# Substitutions in a nanobody designed against SdhE

The target was the FAD assembly factor SdhE from Pseudomonadota: MYSEEDIRRLTWQSRRGMWELDLLFVPFMENHFRDQSVEDQDRFVKLLDCEDQELFLWFMQREKPADPDMERAVTVVLDCVRASKV

The starting nanobody, numbered sequentially along its chain, was: EVQLVESGGGLVQAGGSLRLSCAASGFTSNTFLEGWYRQAPGKQRVVVASITDDGTLRYPDSVKGRFTISRDNAKNTVYLQMNSLKPEDTAVYYCAKILLLESGLSMHWGQGTQVTVSS

All structures and binding effects described here came from computation, not from measurement.

Step 1. Phe32→Met/Ile98→Leu/Met107→Tyr altered CDR1 and CDR3. Phe32 had rested against target Leu23, Leu24, Val81 and Lys85, while Ile98 met target Glu20 and Met60, which Met107 only grazed. The predicted complex was tighter than with the starting design, and this variant became the parent sequence. Tyr107 lay against target Glu20 and hydrogen-bonded to it, while binder Tyr37 lost its own bond there. Met32 and Leu98 kept only part of the old contacts, so the tyrosine was a plausible source of the gain, though it was not tried alone.

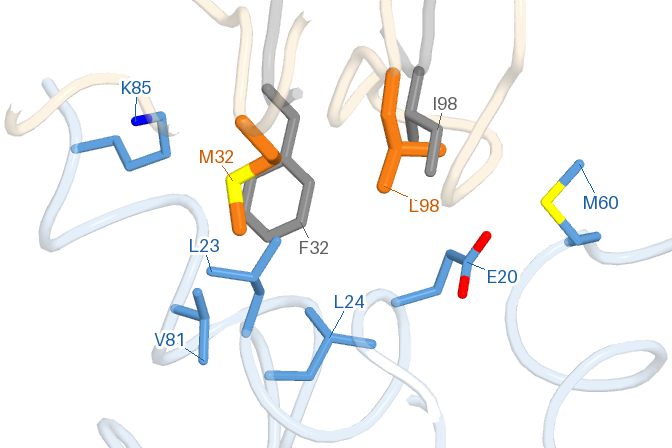
Phe32→Met/Ile98→Leu near target Glu20, Leu23, Leu24 and Met60, with old side chains gray, new ones orange and target residues blue. Only one of the repeated predictions is pictured each time, with dashes for its possible hydrogen bonds; a bond that most other predictions lack is treated as absent in the text.

Step 2. Leu33→Arg/Leu57→Trp/Arg58→Val changed CDR1 and CDR2. Leu33 had touched target Trp19 and Leu23, Arg58 had leaned on the same tryptophan, and Leu57 had no steady partner. Under these substitutions, the predicted affinity moved downward, and the parent sequence stayed. Arg33 and Val58 still reached target Trp19, but Arg33 lost target Leu23 and Trp57 found no lasting contact. Placing a charge beside this nonpolar patch may have been costly.

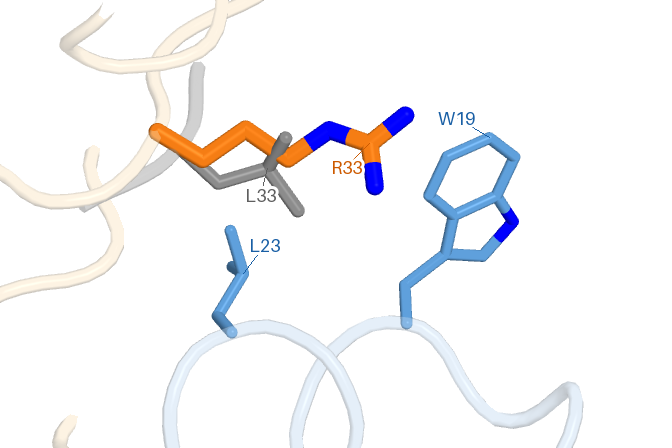
Leu33→Arg beside target Trp19 and Leu23.

Step 3. Arg58→Asn/Leu98→Ile/Glu102→Asp replaced residues that had contacted target Trp19, Glu20 and Arg82, respectively, the last through a salt bridge and a backbone hydrogen bond. If tested, the variant was expected to come out far behind the parent sequence, and it was dropped. It could not be placed reliably on the target, so no contacts were available to explain the loss.

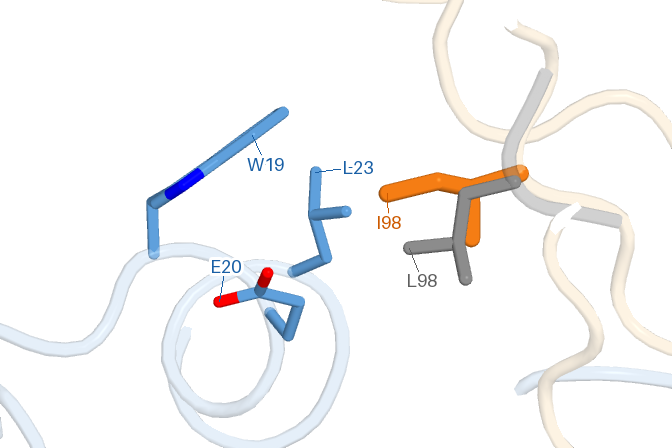
Leu98→Ile with target Trp19, Glu20 and Leu23.

Step 4. Thr52→Ser/Glu102→Ser/Tyr107→Glu changed the residues touching target Leu23, Arg82 and Glu20, respectively. The modelled complex was looser than with the parent sequence, which was retained. Both serines only brushed their partners. Glu107 reached target Phe56 and Met60 but put its negative charge close to target Glu20. Trading a hydrogen bond for repulsion probably hurt, even though binder Tyr37 regained its bond to that glutamate.

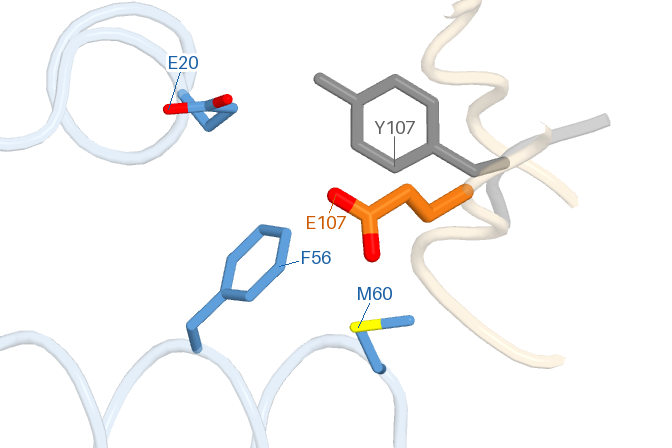
Tyr107→Glu among target Glu20, Phe56 and Met60.

Step 5. Leu101→Gly/Glu102→Thr altered neighbours that had both made backbone hydrogen bonds to target Arg82, with Glu102 adding a salt bridge. The computed affinity did not move appreciably, and the parent sequence stayed. Gly101 preserved its backbone bond, whereas Thr102 hardly reached the arginine. This suggested that neither the leucine side chain nor the salt bridge was essential, perhaps because water competes well for charged groups.

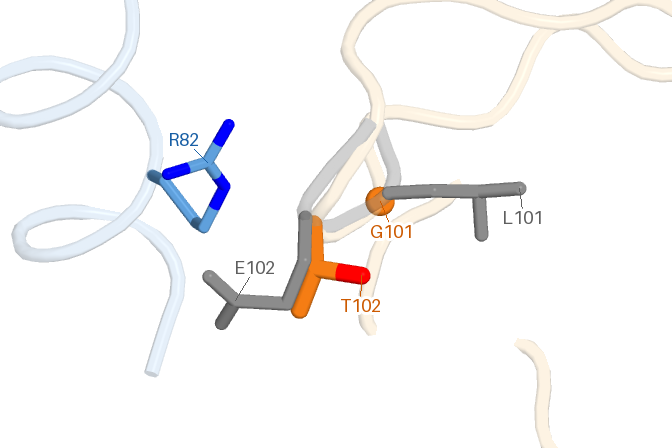
Leu101→Gly/Glu102→Thr next to target Arg82.

Step 6. Leu33→Ile/Ser103→Thr/Leu105→Ile introduced side chains that branch close to the backbone. Leu33 had touched target Trp19 and Leu23, and Ser103 had grazed target Gln61. Leu105 had nestled among target Leu24, Phe59 and Met60, hydrogen-bonding to Phe59 backbone to backbone. The variant was predicted to come out about level with the parent sequence and was not kept. Ile33 added target Glu20, Ile105 added target Phe56, and Thr103 remained peripheral. Contacts elsewhere were both gained and lost, so the changes may have offset one another.

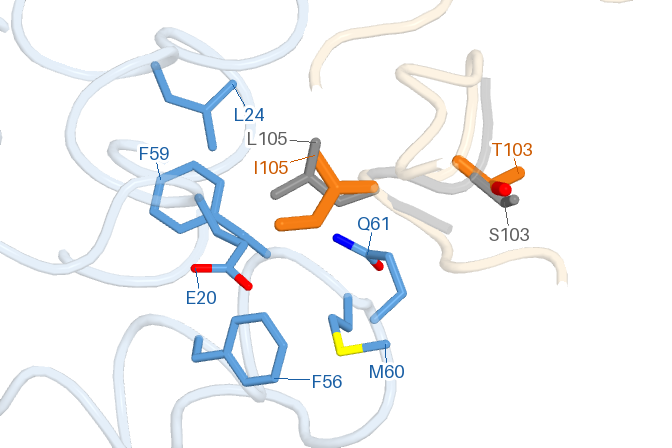
Ser103→Thr/Leu105→Ile with target Leu24, Phe56, Phe59, Met60 and Gln61.

Step 7. Thr52→Ser/Gly104→Tyr/Leu105→Ile involved CDR2 and CDR3. Thr52 had touched target Leu23, Gly104 had skimmed target Phe59, Gln61, Leu78 and Arg82, and Leu105 had met target Leu24, Phe59 and Met60. The predicted complex was tighter, and the variant became the parent sequence. Ser52 now met target Trp19, Tyr104 lay against target Gln61, and Ile105 again added target Phe56. The other two substitutions had already appeared in variants that brought no gain, which pointed, without proof, to the surface supplied by the tyrosine ring.

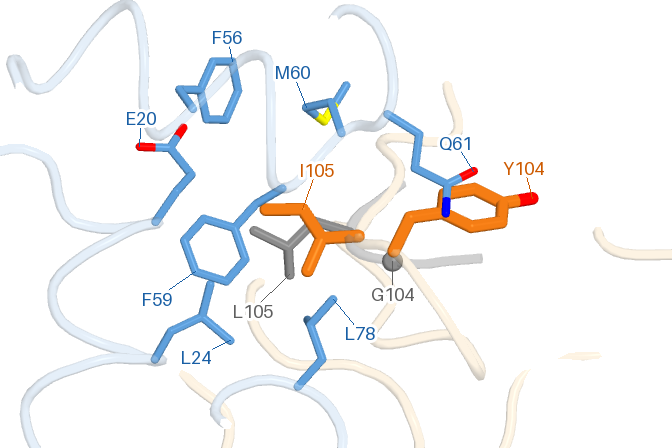
Gly104→Tyr/Leu105→Ile with target Leu24, Phe56, Phe59, Met60 and Gln61.

Step 8. Ser52→Tyr/Tyr107→Phe enlarged a residue beside target Trp19 and removed the hydroxyl from a ring that had touched target Phe56 and hydrogen-bonded to target Glu20. Under this pair, the predicted affinity moved sharply downward, and the variant was discarded. No dependable bound structure emerged. Crowding at binder position 52 and loss of the hydrogen bond were both reasonable explanations.

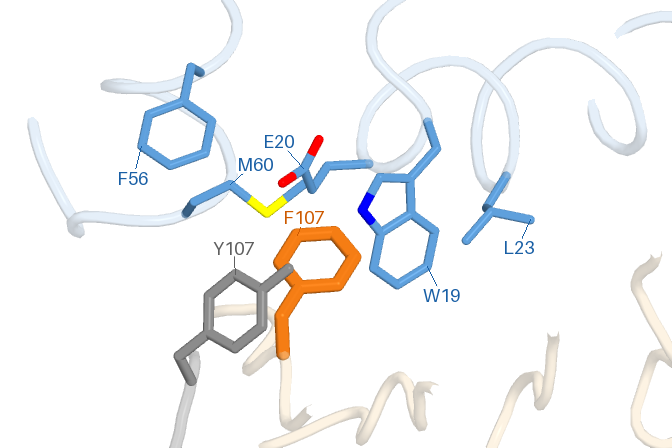
Tyr107→Phe near target Glu20, Phe56 and Met60.

Step 9. Arg58→Leu/Leu100→Trp/Ile105→Leu spanned the interface. Arg58 had touched target Trp19, Leu100 had lain along target Val81, Arg82 and Lys85, and Ile105 had occupied the target's hydrophobic patch of Leu24, Phe56, Phe59 and Met60. In a test, the variant was expected to finish far behind the parent sequence, which stayed. Its position on the target was uncertain. Tryptophan may have been too bulky, but its effect could not be separated from the others.

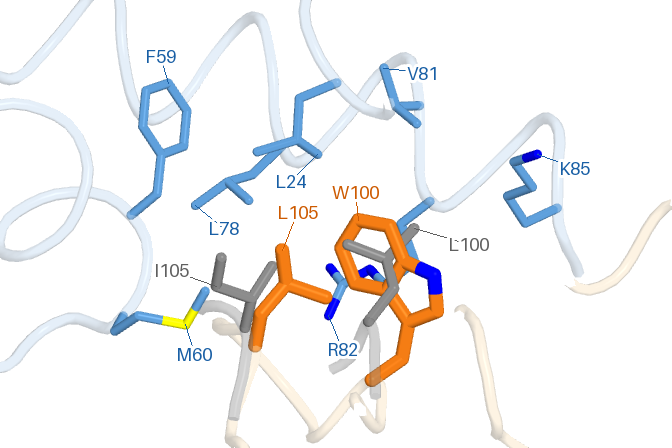
Leu100→Trp/Ile105→Leu with target Leu24, Phe59, Met60, Val81, Arg82 and Lys85.

Step 10. Met32→Phe/Glu102→Asp/Ile105→Leu restored two starting residues and shortened an acid. Met32 had touched target Leu23 and Leu24, the Glu102 backbone had bonded to target Arg82, and Ile105 had sat in the hydrophobic patch. The modelled complex was much looser, so the parent sequence was retained. Phe32 added target Val81 and Asp102 kept the backbone bond, while Leu105 lost target Phe56. That loss may have contributed, but such modest changes did not explain so large a drop.

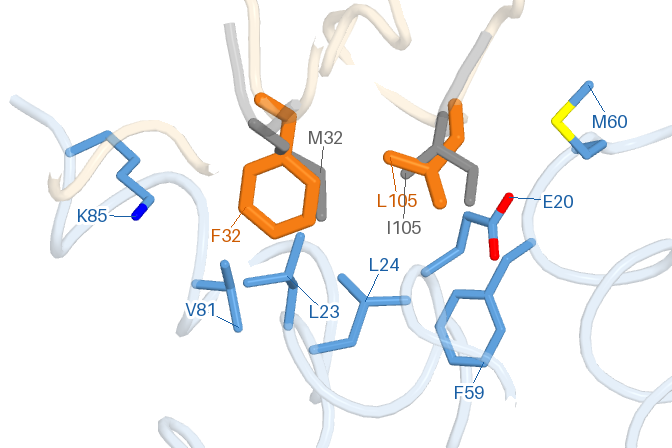
Met32→Phe/Ile105→Leu with target Leu23, Leu24, Phe59, Met60 and Val81.

Step 11. Glu34→Asp/Ser50→Arg changed a glutamate with no steady target contact and a serine that had touched target Trp19. Under these substitutions, the predicted affinity moved strongly upward, and both entered the parent sequence. Arg50 kept the tryptophan contact and formed a salt bridge with target Glu20, while Asp34 still had no steady partner. Arginine probably suited the site because it can lie along an aromatic ring while presenting a positive charge to a neighbouring acid. An indirect contribution from Asp34 remained possible.

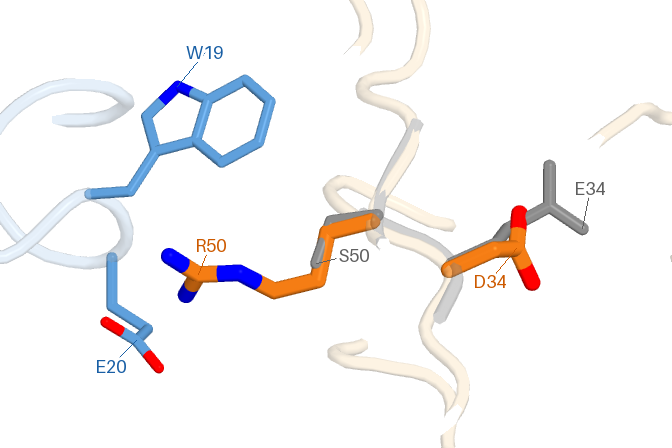
Glu34→Asp/Ser50→Arg with target Trp19 and Glu20.

Step 12. Arg50→Ser/Glu102→Asp/Ile105→Leu replaced the arginine at target Trp19 and Glu20, the glutamate at target Arg82, and the isoleucine in the hydrophobic patch. The variant was predicted to come out far behind the parent sequence and was set aside. Asp102 kept its backbone bond, but Ser50 could not form the salt bridge, and Leu105 lost its side-chain contacts with target Phe56, Phe59 and Met60. A salt bridge gained between binder Arg58 and target Asp22 apparently did not make up for these losses.

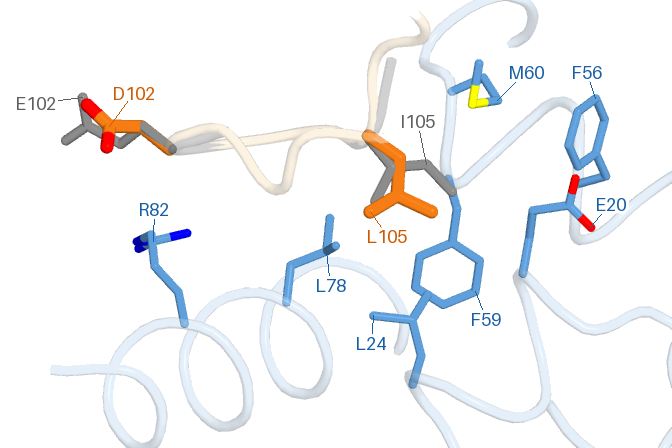
Glu102→Asp/Ile105→Leu with target Leu24, Phe56, Phe59, Met60 and Arg82.

Step 13. Arg58→Gly/Leu100→Asp removed a side chain from target Trp19 and put an acid where leucine had met target Val81, Arg82 and Lys85. The computed complex was far looser than with the parent sequence, which stayed. The binding geometry was unresolved. Despite the positive charges nearby, position 100 may have needed nonpolar contact with the valine and the hydrocarbon stems of the basic residues, and glycine may also have loosened CDR2.

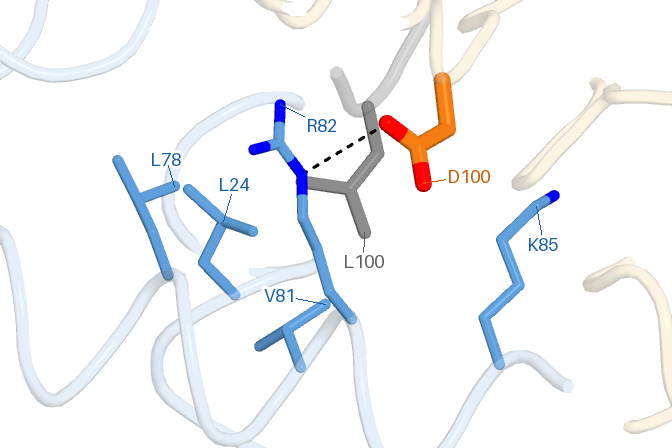
Leu100→Asp near target Val81, Arg82 and Lys85.

Step 14. Arg50→Ser/Tyr104→Gly returned two positions to their starting residues. Arg50 had engaged target Trp19 and Glu20, and Tyr104 had covered target Met60 and Gln61. The predicted affinity moved steeply downward, and neither substitution was kept. The salt bridge to target Glu20 vanished, Gly104 made only glancing contacts, and binder Ser103 lost its hydrogen bonds to target Gln61. Since binder Asp34 and Ile105 were still present, they appeared insufficient without the arginine and tyrosine.

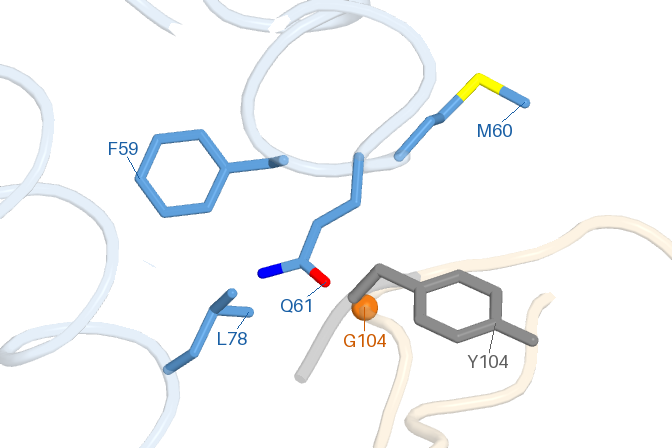
Tyr104→Gly beside target Phe59, Met60, Gln61 and Leu78.

Step 15. Ser52→Lys/Glu102→Tyr/Tyr104→Phe changed the serine at target Trp19, the glutamate at target Arg82, and the tyrosine at target Met60 and Gln61. If tested, the variant was expected to trail the parent sequence, and it was dropped. Lys52 added target Leu23, Tyr102 leaned on target Arg82, and Phe104 kept the ring's contacts, but binder Ile105 lost target Phe56. The larger side chains may have shifted the fit, although the contacts gave no clear cause.

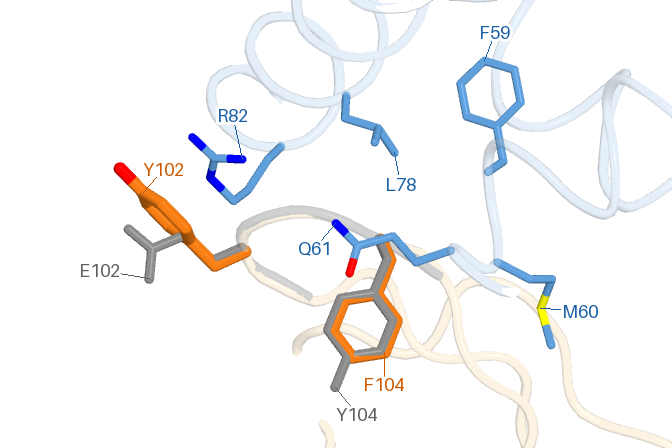
Glu102→Tyr/Tyr104→Phe with target Met60, Gln61 and Arg82.

Step 16. Arg58→Pro/Ile105→Phe replaced the arginine lying on target Trp19 and the isoleucine among target Leu24, Phe56, Phe59 and Met60. The predicted complex was much looser, leaving the parent sequence unchanged. No trustworthy arrangement of the two proteins was found. Proline could have distorted the CDR2 backbone, and phenylalanine could have overfilled the hydrophobic patch.

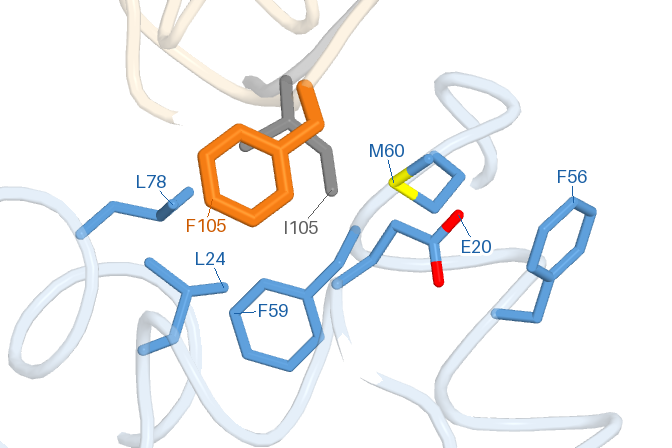
Ile105→Phe among target Leu24, Phe56, Phe59 and Met60.

Step 17. Ser52→Tyr/Ile105→Phe put aromatic rings where serine had touched target Trp19 and isoleucine had met the hydrophobic patch. Under this pair, the computed affinity moved far downward, and the parent sequence stayed. The bound structure was again uncertain. Each substitution had now appeared in two large losses, consistent with limited room at both sites, though neither was tried alone.

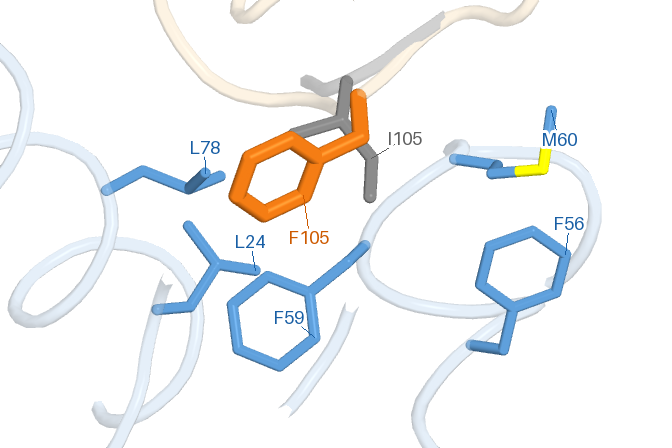
Ile105→Phe, with the variant laid onto the parent sequence's pose, near target Leu24, Phe56, Phe59 and Met60.

Step 18. Arg58→Phe/Ser103→His/Ile105→Val changed the arginine on target Trp19, a serine hydrogen-bonded to target Gln61, and the isoleucine in the hydrophobic patch. The variant was predicted to finish far behind the parent sequence and was discarded. Phe58 still met the tryptophan, but His103 lost the hydrogen bonds. Val105 kept its backbone bond while losing side-chain contact with target Phe56 and Phe59. Valine was probably too short, and the missing polar contacts may have added to the cost.

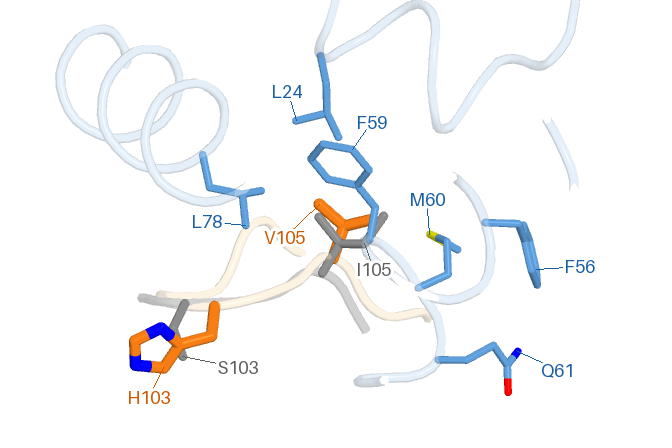
Ser103→His/Ile105→Val with target Leu24, Phe56, Phe59, Met60 and Gln61.

Step 19. Leu57→Asn/Tyr104→Arg/Tyr107→Pro replaced a leucine that had grazed target Trp19, the tyrosine on target Met60 and Gln61, and the tyrosine on target Glu20 and Phe56. The modelled complex was far looser than with the parent sequence, which was retained. The binder had no reliable placement. Removing both rings plausibly cost much of the CDR3 contact surface, and proline could not donate a hydrogen bond to target Glu20.

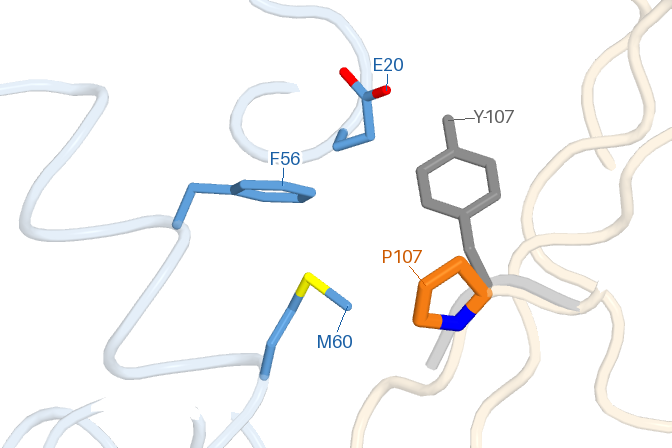
Tyr107→Pro, with the variant laid onto the parent sequence's pose, near target Glu20, Phe56 and Met60.

The best design came from step 11 and was predicted to bind far better than the start. It carried Phe32→Met/Glu34→Asp/Ser50→Arg/Thr52→Ser/Ile98→Leu/Gly104→Tyr/Leu105→Ile/Met107→Tyr, accumulated in steps 1, 7 and 11.

Its sequence was: EVQLVESGGGLVQAGGSLRLSCAASGFTSNTMLDGWYRQAPGKQRVVVARISDDGTLRYPDSVKGRFTISRDNAKNTVYLQMNSLKPEDTAVYYCAKLLLLESYISYHWGQGTQVTVSS

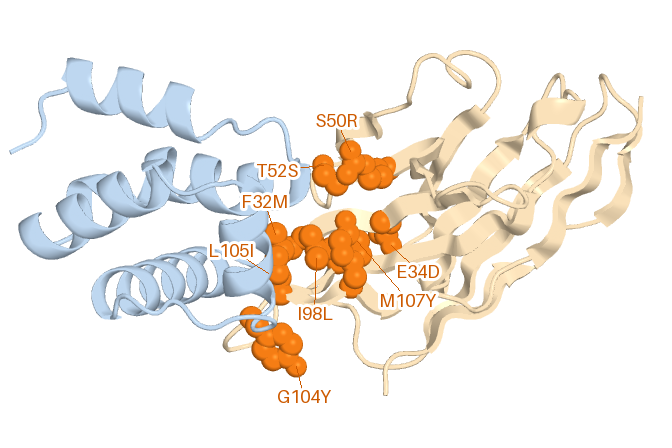
The whole final complex, with the target pale blue, the binder pale orange and side chains that differ from the start as orange spheres.

Because substitutions always came in groups, the preferences at single positions remained inferences. Around target Trp19 and Glu20, the predictions favored a long, positive arginine at binder position 50 and a hydrogen-bonding tyrosine at 107. On target Leu24, Phe56, Phe59 and Met60, they favored isoleucine at binder position 105, accompanied by Tyr104 and a small, polar Ser103 facing target Gln61. Medium-sized nonpolar residues at binder positions 32, 33 and 100 covered the surface around target Leu23 and Val81, while binder Asp53, never varied, paired with target Lys85.

The predictions disfavored variants with an acid at binder position 100 or 107, arginine at 33, or a bulky residue at 52, 100 or 105. Every variant that replaced binder Arg58 or introduced Asp102 also lost ground, although Gly101 with Thr102 was tolerated. Overall, they favored a binder that met target Glu20 with positive charge and a hydrogen-bond donor, and covered the neighbouring nonpolar surface without crowding it.